# Designing a nanobody against Cas2

A protein surface that mixes charged side chains, hydrophobic patches and an exposed strand edge poses a chemical problem: a binder must cover the nonpolar parts while compensating the polar groups it strips of water. Such a site was targeted here with a nanobody, on the CRISPR-associated endoribonuclease Cas2 from Campylobacterales. All structures were computed, and every effect on binding was a prediction drawn from them, not a measurement.

Target sequence: MGKYLITYDISDEKRVVRFAKKLEKLAMRLQYSVFYIECVKKELIEIECLIDEMINVEEDDVRIYQIKDSVYTLGKAYEIDEIFLN

Starting nanobody: QVQLVESGGGSVQAGGSLRLSCAASGSTDSIFRLGWFRQAPGKEREGVAALNTNTGRTYYANSVKGRFTVSLDNAKNTVYLQMNSLKPEDTALYYCAASEIYTSDRSFFGDFDYWGQGTQVTVSA

The predicted pose of the binder on its target:
């Protein structure tokens, strides 16, 4: 079980909406273009494949970072543990 | 941390073949990208071949497509570079590299974090 941030910059307005709607079913949106998920490696691989299928490889940037330690939050930022307690 | 140890470099005549190996050790569970770079004297380091460790998707520089093959043995945490039809311009110091960051293909050769010490490949005419 790992903790991951998915961040993206997708140029096409229709593609970005479609991409975000898919991620909302799988992960928690933290910011406009930032999603959080806790998953096992098999699920992560499925998400990587989905991203590769949905993006335009010449225009879009998608990155996945693993959270290995605590996350520092300020202001209106959600604390990740609070999001998943329910 | 990740340690990378290359082997398999050497001298070969043009048209020949070599296979490079890179054993990865340490915290390898978090590695998304693994691959090979090279640097010839007086030139910038360039990406050669790399793969996504989770999906197996491979990426190649145009100059090596059809001649080089990158592969991964997950059981041994070892990435290979099979180099066929070698040319004198393939002469370089070859580095194994790894990254803990997934990137989409536009930047697949960018932002590698861990580097080996390199293994020399020399191709004579």
């Amino acid at each position: 079980m790992g903790k991951y941030l998915i961040t993206y910059d997708i140029s096409d307005e229709k593609r970005v909406v479609r991409f975000a709607k898919k991620l909302e079913k799988l992960a928690m949106r933290l910011q406009y273009s930032v999603f959080y998920i806790e998953c096992v490696k098999k699920e992560l691989i499925e998400i990587e494949c989905l991203i590769d299928e949905m993006i335009n490889v010449e225009e879009d940037d998608v990155r996945i970072y693993q959270i290995k330690d605590s996350v520092y939050t300020l202001g209106k930022a959600y604390e990740i543990d609070e999001i998943f307690l329910n | 941390q990740v340690q990378l140890v290359e082997s398999g470099g050497g001298s070969v005549q043009a048209g020949g073949s070599l296979r490079l190996s890179c054993a990865a050790s340490g915290s390898t569970d978090s590695i998304f990208r693994l691959g090979w770079f090279r640097q010839a004297p007086g030139k910038e380091r360039e990406g050669v071949a790399a793969l996504n460790t989770n999906t197996g998707r491979t990426y190649y520089a145009n100059s090596v497509k059809g001649r080089f093959t990158v592969s991964l043995d997950n059981a041994k945490n070892t990435v290979y570079l099979q180099m066929n039809s070698l040319k004198p311009e393939d002469t370089a110091l070859y580095y194994c590299a790894a990254s803990e960051i997934y990137t989409s293909d536009r930047s697949f050769f960018g932002d590698f974090d861990y580097w080996g010490q390199g293994t020399q490949v020399t191709v004579s005419a």

Residues were numbered sequentially along each chain, without an antibody scheme. Each variant was made from, and compared with, the current lead, initially the starting nanobody.

## The target helix and its neighboring strand

The first mutation was N to I at position 54, in CDR2. The asparagine had rested against target I45 and E48 and hydrogen-bonded to E48. After this mutation, the binder was predicted to bind more loosely. The model gave no reliable pose, but isoleucine's inability to donate a side-chain hydrogen bond was a plausible cause.

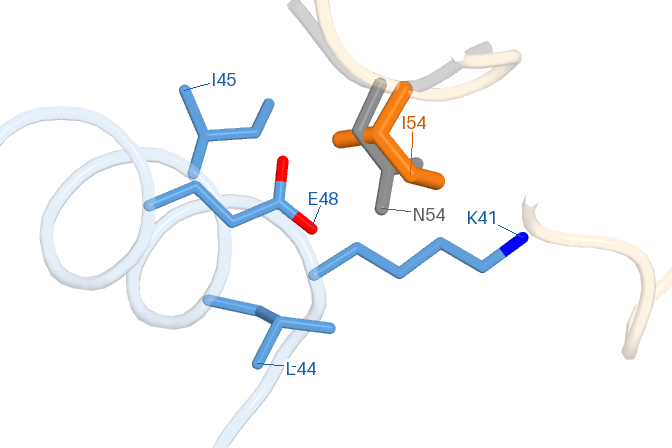
N to I at binder position 54, with the old side chain gray, the new one orange, and target K41, L44, I45 and E48 blue. Throughout, dashed lines are the polar contacts of just the one model drawn; the description keeps to bonds found in a majority of the models.

In CDR3, Y to S at position 102 came with D to N at position 105. Binder Y102 had contacted target E48, V62, R63 and I64, hydrogen-bonded to D52 and paired backbones with I64, while binder D105 touched target V57. This variant was expected to bind more weakly than the current lead. Its placement was uncertain. Losing the ring may have been costly, though neither mutation was tested alone.

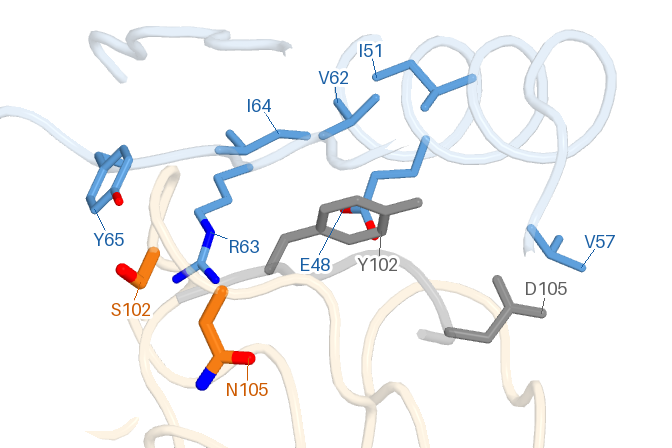
Y to S at position 102 and D to N at position 105, laid onto the earlier pose near target E48, V57, V62, R63 and I64.

F to S at position 32, in CDR1, accompanied S to I at position 104. The phenylalanine had covered target L44, E48 and I64, and the serine had hydrogen-bonded to the backbone of target D60 and V62. Predicted affinity stood below that of the current lead. With no dependable pose, lost aromatic packing and a lost hydroxyl were both possible causes.

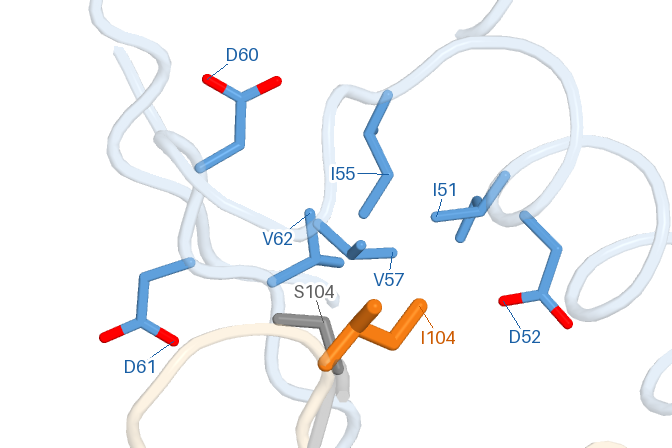
S to I at position 104, near target I51, I55, D60 and V62.

N to S at position 52 shortened a side chain that had hydrogen-bonded to target E48. Given this mutation, the model expected diminished binding. The geometry was unresolved, but serine may have reached the carboxylate less well.

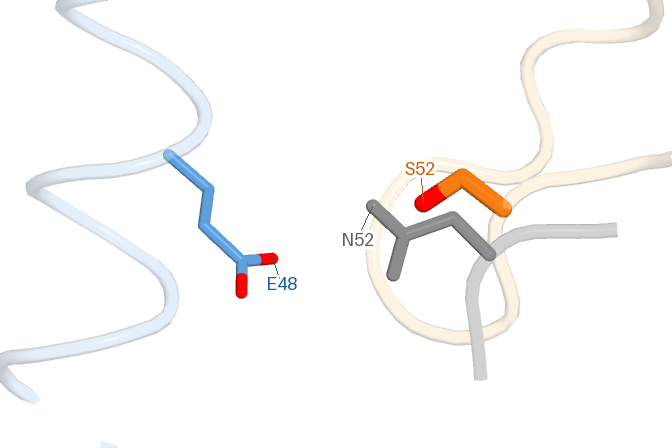
N to S at position 52, beside target E48.

## Along the strand and back to the helix

T to V at position 103 exchanged a hydroxyl for a methyl on a residue lying against target R63. The prediction marked it as affinity-enhancing, and this variant became the current lead. Valine kept that contact, and binder S104 gained packing against target V62. A nonpolar group of similar shape probably suited the hydrocarbon stem of the arginine.

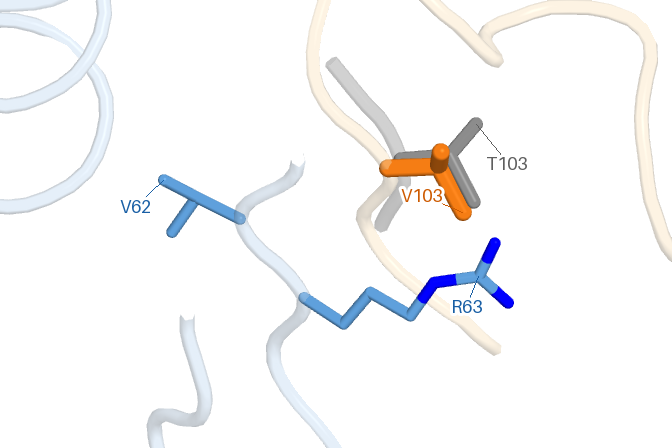
T to V at position 103, beside target V62 and R63.

Next came Y to V at position 102, where the tyrosine now touched target I51 as well as its earlier partners. According to the model, this likely diminished binding greatly. No trustworthy pose emerged. Valine is hydrophobic, but was presumably too short to span helix and strand as the ring had.

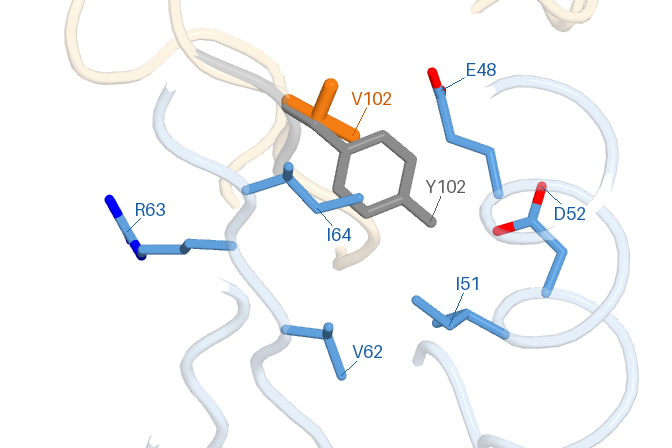
Y to V at position 102, among target E48, I51, D52, V62, R63 and I64.

N to S at position 52 was then repeated in the lead carrying V103, where the asparagine still bonded to target E48. After the mutation, the binder was again predicted to hold more loosely. This time serine kept the hydrogen bond, binder T55 gained contact with target E48, and binder Y102 lost its packing on target V62. The shorter donor may have required an unfavorable shift in the interface.

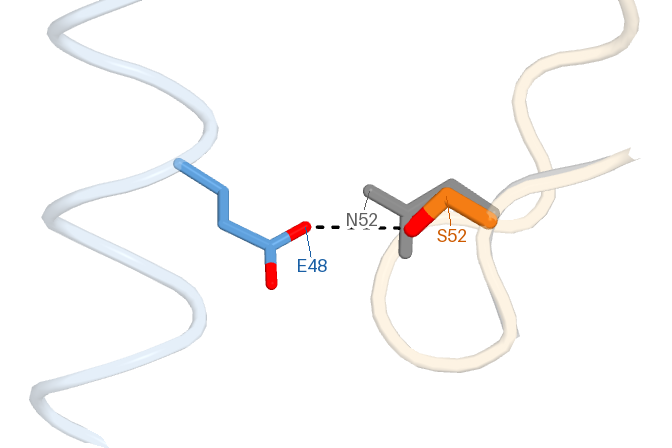
N to S at position 52, with target E48.

Y to R at position 102 was paired with S to Y at position 107. The tyrosine had bridged helix and strand, whereas the serine only grazed target D61 and R63. The variant was expected to show far weaker binding than the current lead, and could not be placed reliably. A charge on the ring's largely nonpolar seat seemed a likely liability, although bulk at position 107 could have contributed.

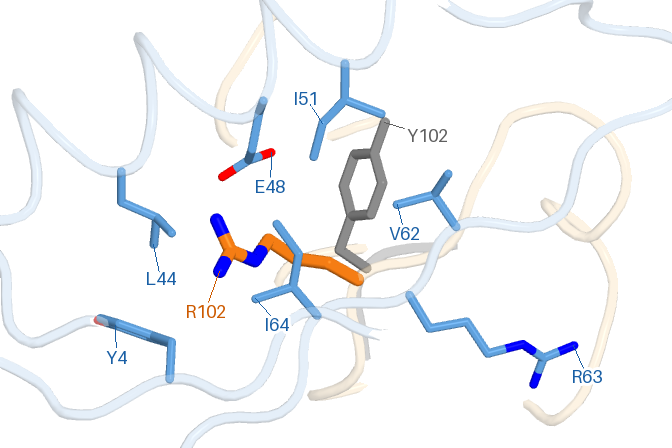
Y to R at position 102, laid onto the earlier pose near target Y4, L44, E48, I51, V62 and I64.

I to T at position 101 altered the residue packed against target Y65. Computed affinity fell below that of the current lead. The pose was uncertain, but a smaller, more polar side chain probably covered the aromatic ring less well.

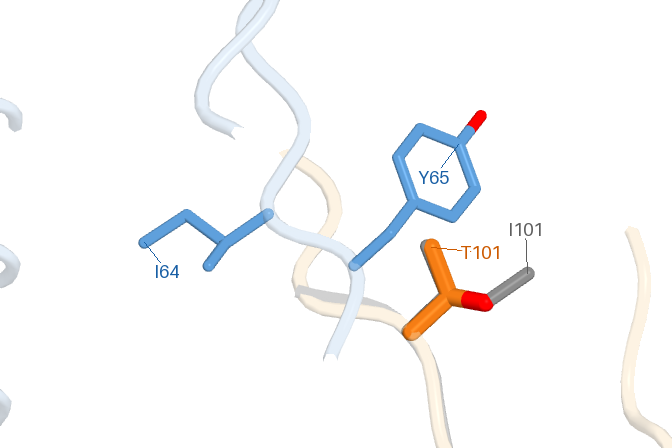
I to T at position 101, beside target I64 and Y65.

## The acidic loop

R to Y at position 106 replaced an arginine that lay along target E58 and E59, hydrogen-bonded to the E59 backbone and paired backbones with target V57. Given this change, the model expected reduced binding. Tyrosine retained only the backbone bond to V57, suggesting that this acidic loop preferred a flexible, positive side chain.

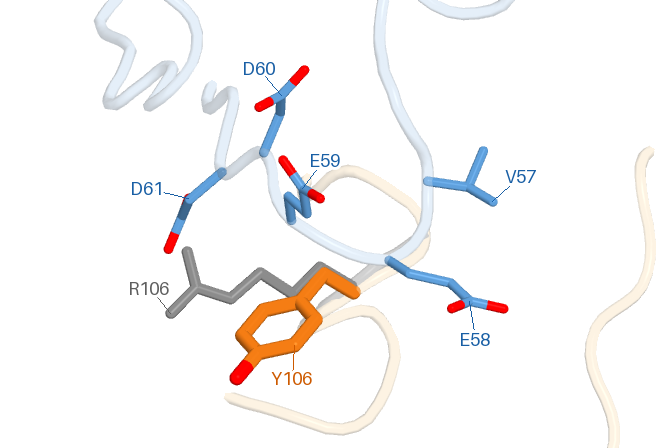
R to Y at position 106, beside the target stretch from V57 to D61.

R to K at position 106 came with G to E at position 110. The arginine had held those same loop contacts, and the glycine had no consistent partner. The prediction classed the pair as strongly affinity-enhancing, and both were carried into the current lead. Lysine kept the loop contacts and added target D60, while binder E110 formed a salt bridge with target R63. Elsewhere, binder F32 reached target Y4, binder S107 hydrogen-bonded to target D61, and binder R57 lost its salt bridge to target D52. Each new side chain met opposite charge, which plausibly helped, but their contributions could not be separated.

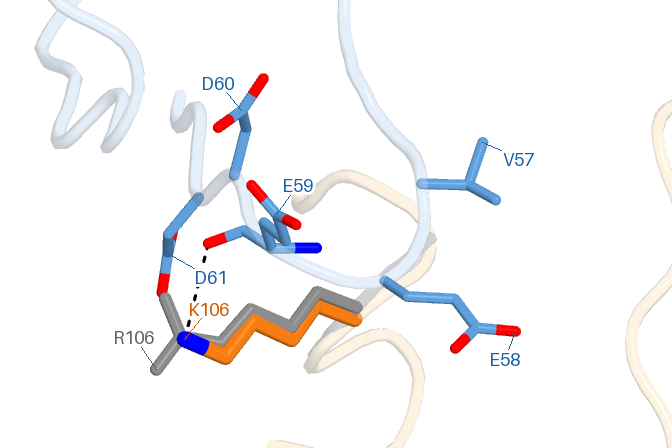
R to K at position 106, beside target V57, E58, E59, D60 and D61.

## The helix face and its rim

N to R at position 54 was combined with D to I at position 105. The asparagine had contacted target I45 and bonded to E48, and the aspartate had touched target V57, close to the like charge of target D52. From what the model said, the pair likely weakened binding greatly. No clear pose resulted. Any relief of repulsion may have been outweighed by losing the asparagine's fit or by a poorly suited isoleucine.

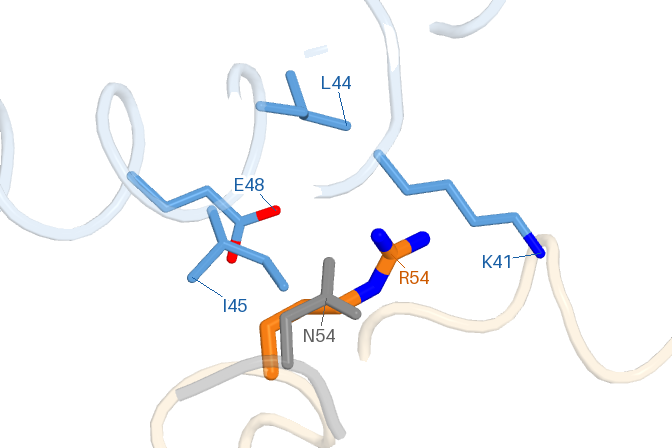
N to R at position 54, near target K41, L44, I45 and E48.

Y to F at position 102 removed the hydroxyl from the residue bonded to target D52, while V to I at position 103 enlarged the residue on target R63. After both mutations, the binder was predicted to bind much more loosely. Both positions kept their packing, but the D52 hydrogen bond disappeared. Binder K106 lost target E58 and binder S107 lost target D61, although binder R57 regained its salt bridge and binder D105 no longer sat close to target D52. The missing hydroxyl, the added bulk or both may have displaced CDR3.

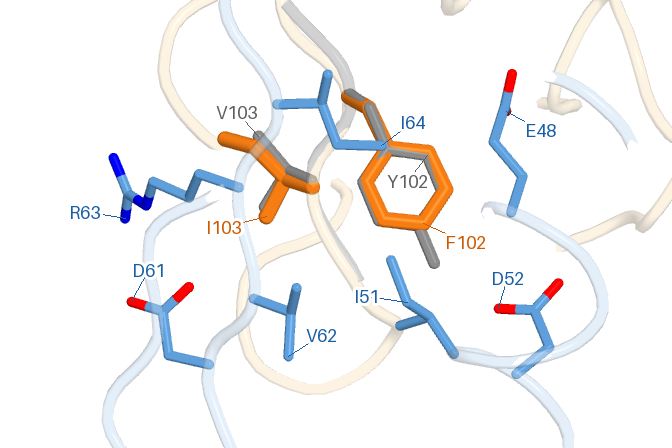
Y to F at position 102 and V to I at position 103, near target E48, I51, D52, V62, R63 and I64.

I to T at position 101 returned alongside D to Q at position 105. The old residues had touched target Y65 and V57, respectively. This variant was expected to bind far more weakly than the current lead. Both contacts persisted, leaving the loss unexplained, though threonine alone had been unfavorable earlier.

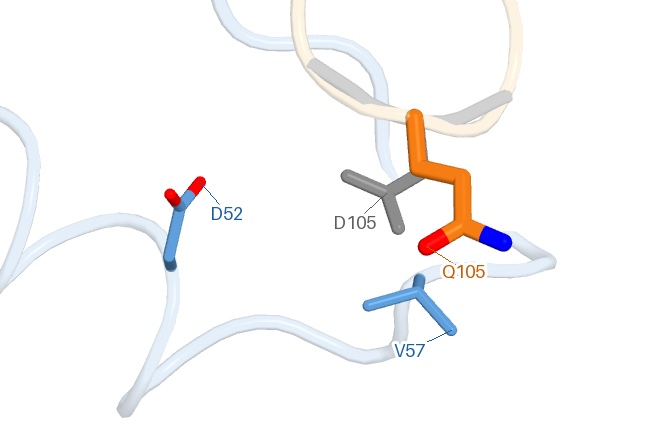
D to Q at position 105, beside target D52 and V57.

R to K at binder position 57 changed a CDR2 residue that by then only brushed target D52 and V57. Predicted affinity stood above that of the current lead, which this variant replaced. Lysine scarcely contacted target D52, and binder Y102 lost its hydrogen bond to that residue. The contacts did not explain the gain, but suggested that this bond was dispensable.

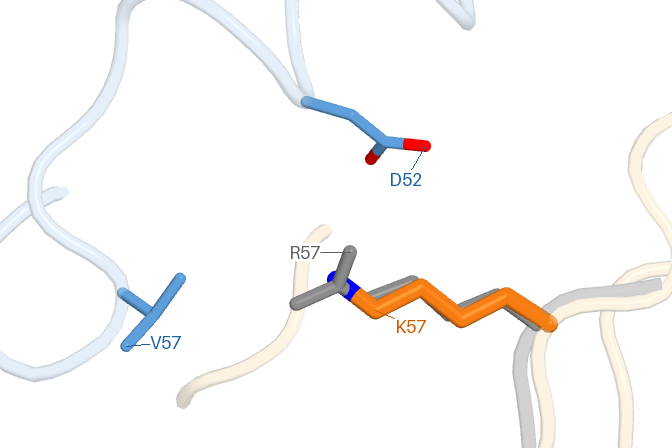
R to K at binder position 57, near target D52 and V57.

K to S at position 57 removed that positive charge near target D52. Given this mutation, the model expected greatly diminished binding. Serine also made only marginal contact. Binder Y102 regained its bond to target D52 and binder S104 bonded to the target D60 backbone, but binder K106 lost packing on target E58 and E59. Positive charge at position 57 may have helped at a distance on this acidic surface.

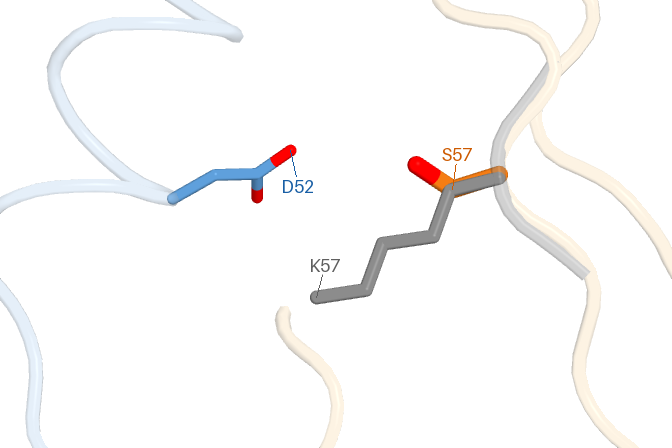
K to S at position 57, near target D52.

## The whole interface

The best design carried R to K at position 57, T to V at position 103, R to K at position 106 and G to E at position 110. It was predicted to bind far better than the starting nanobody, with a confidently modeled interface.

Final nanobody: QVQLVESGGGSVQAGGSLRLSCAASGSTDSIFRLGWFRQAPGKEREGVAALNTNTGKTYYANSVKGRFTVSLDNAKNTVYLQMNSLKPEDTALYYCAASEIYVSDKSFFEDFDYWGQGTQVTVSA

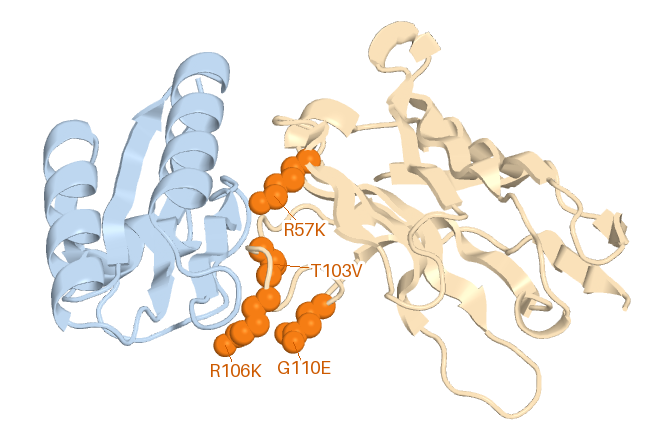
The final complex, with the target pale blue, the binder pale orange and side chains that differ from the start as orange spheres.

The predictions favored a binder whose CDR3 followed the target strand, with tyrosine at position 102 bridging to the helix, nonpolar isoleucine and valine at 101 and 103, and serine at 104 bonding to the target backbone. On the helix, binder F32 supplied packing, while asparagines at 52 and 54 engaged target E48. Around this core, the favored charges were lysine at 106 by the acidic loop, lysine at 57 near target D52, and acidic residues at 110 and 111 facing target R63 and at 100 facing target K68, though positions 100 and 111 were never varied.

The predictions disfavored removing the ring at 102, replacing either asparagine, placing threonine at 101, or putting tyrosine at 106 or serine at 57. Mutations at 32, 104, 105 and 107 appeared only in unfavorable pairs, so the individual needs of those positions remained uncertain.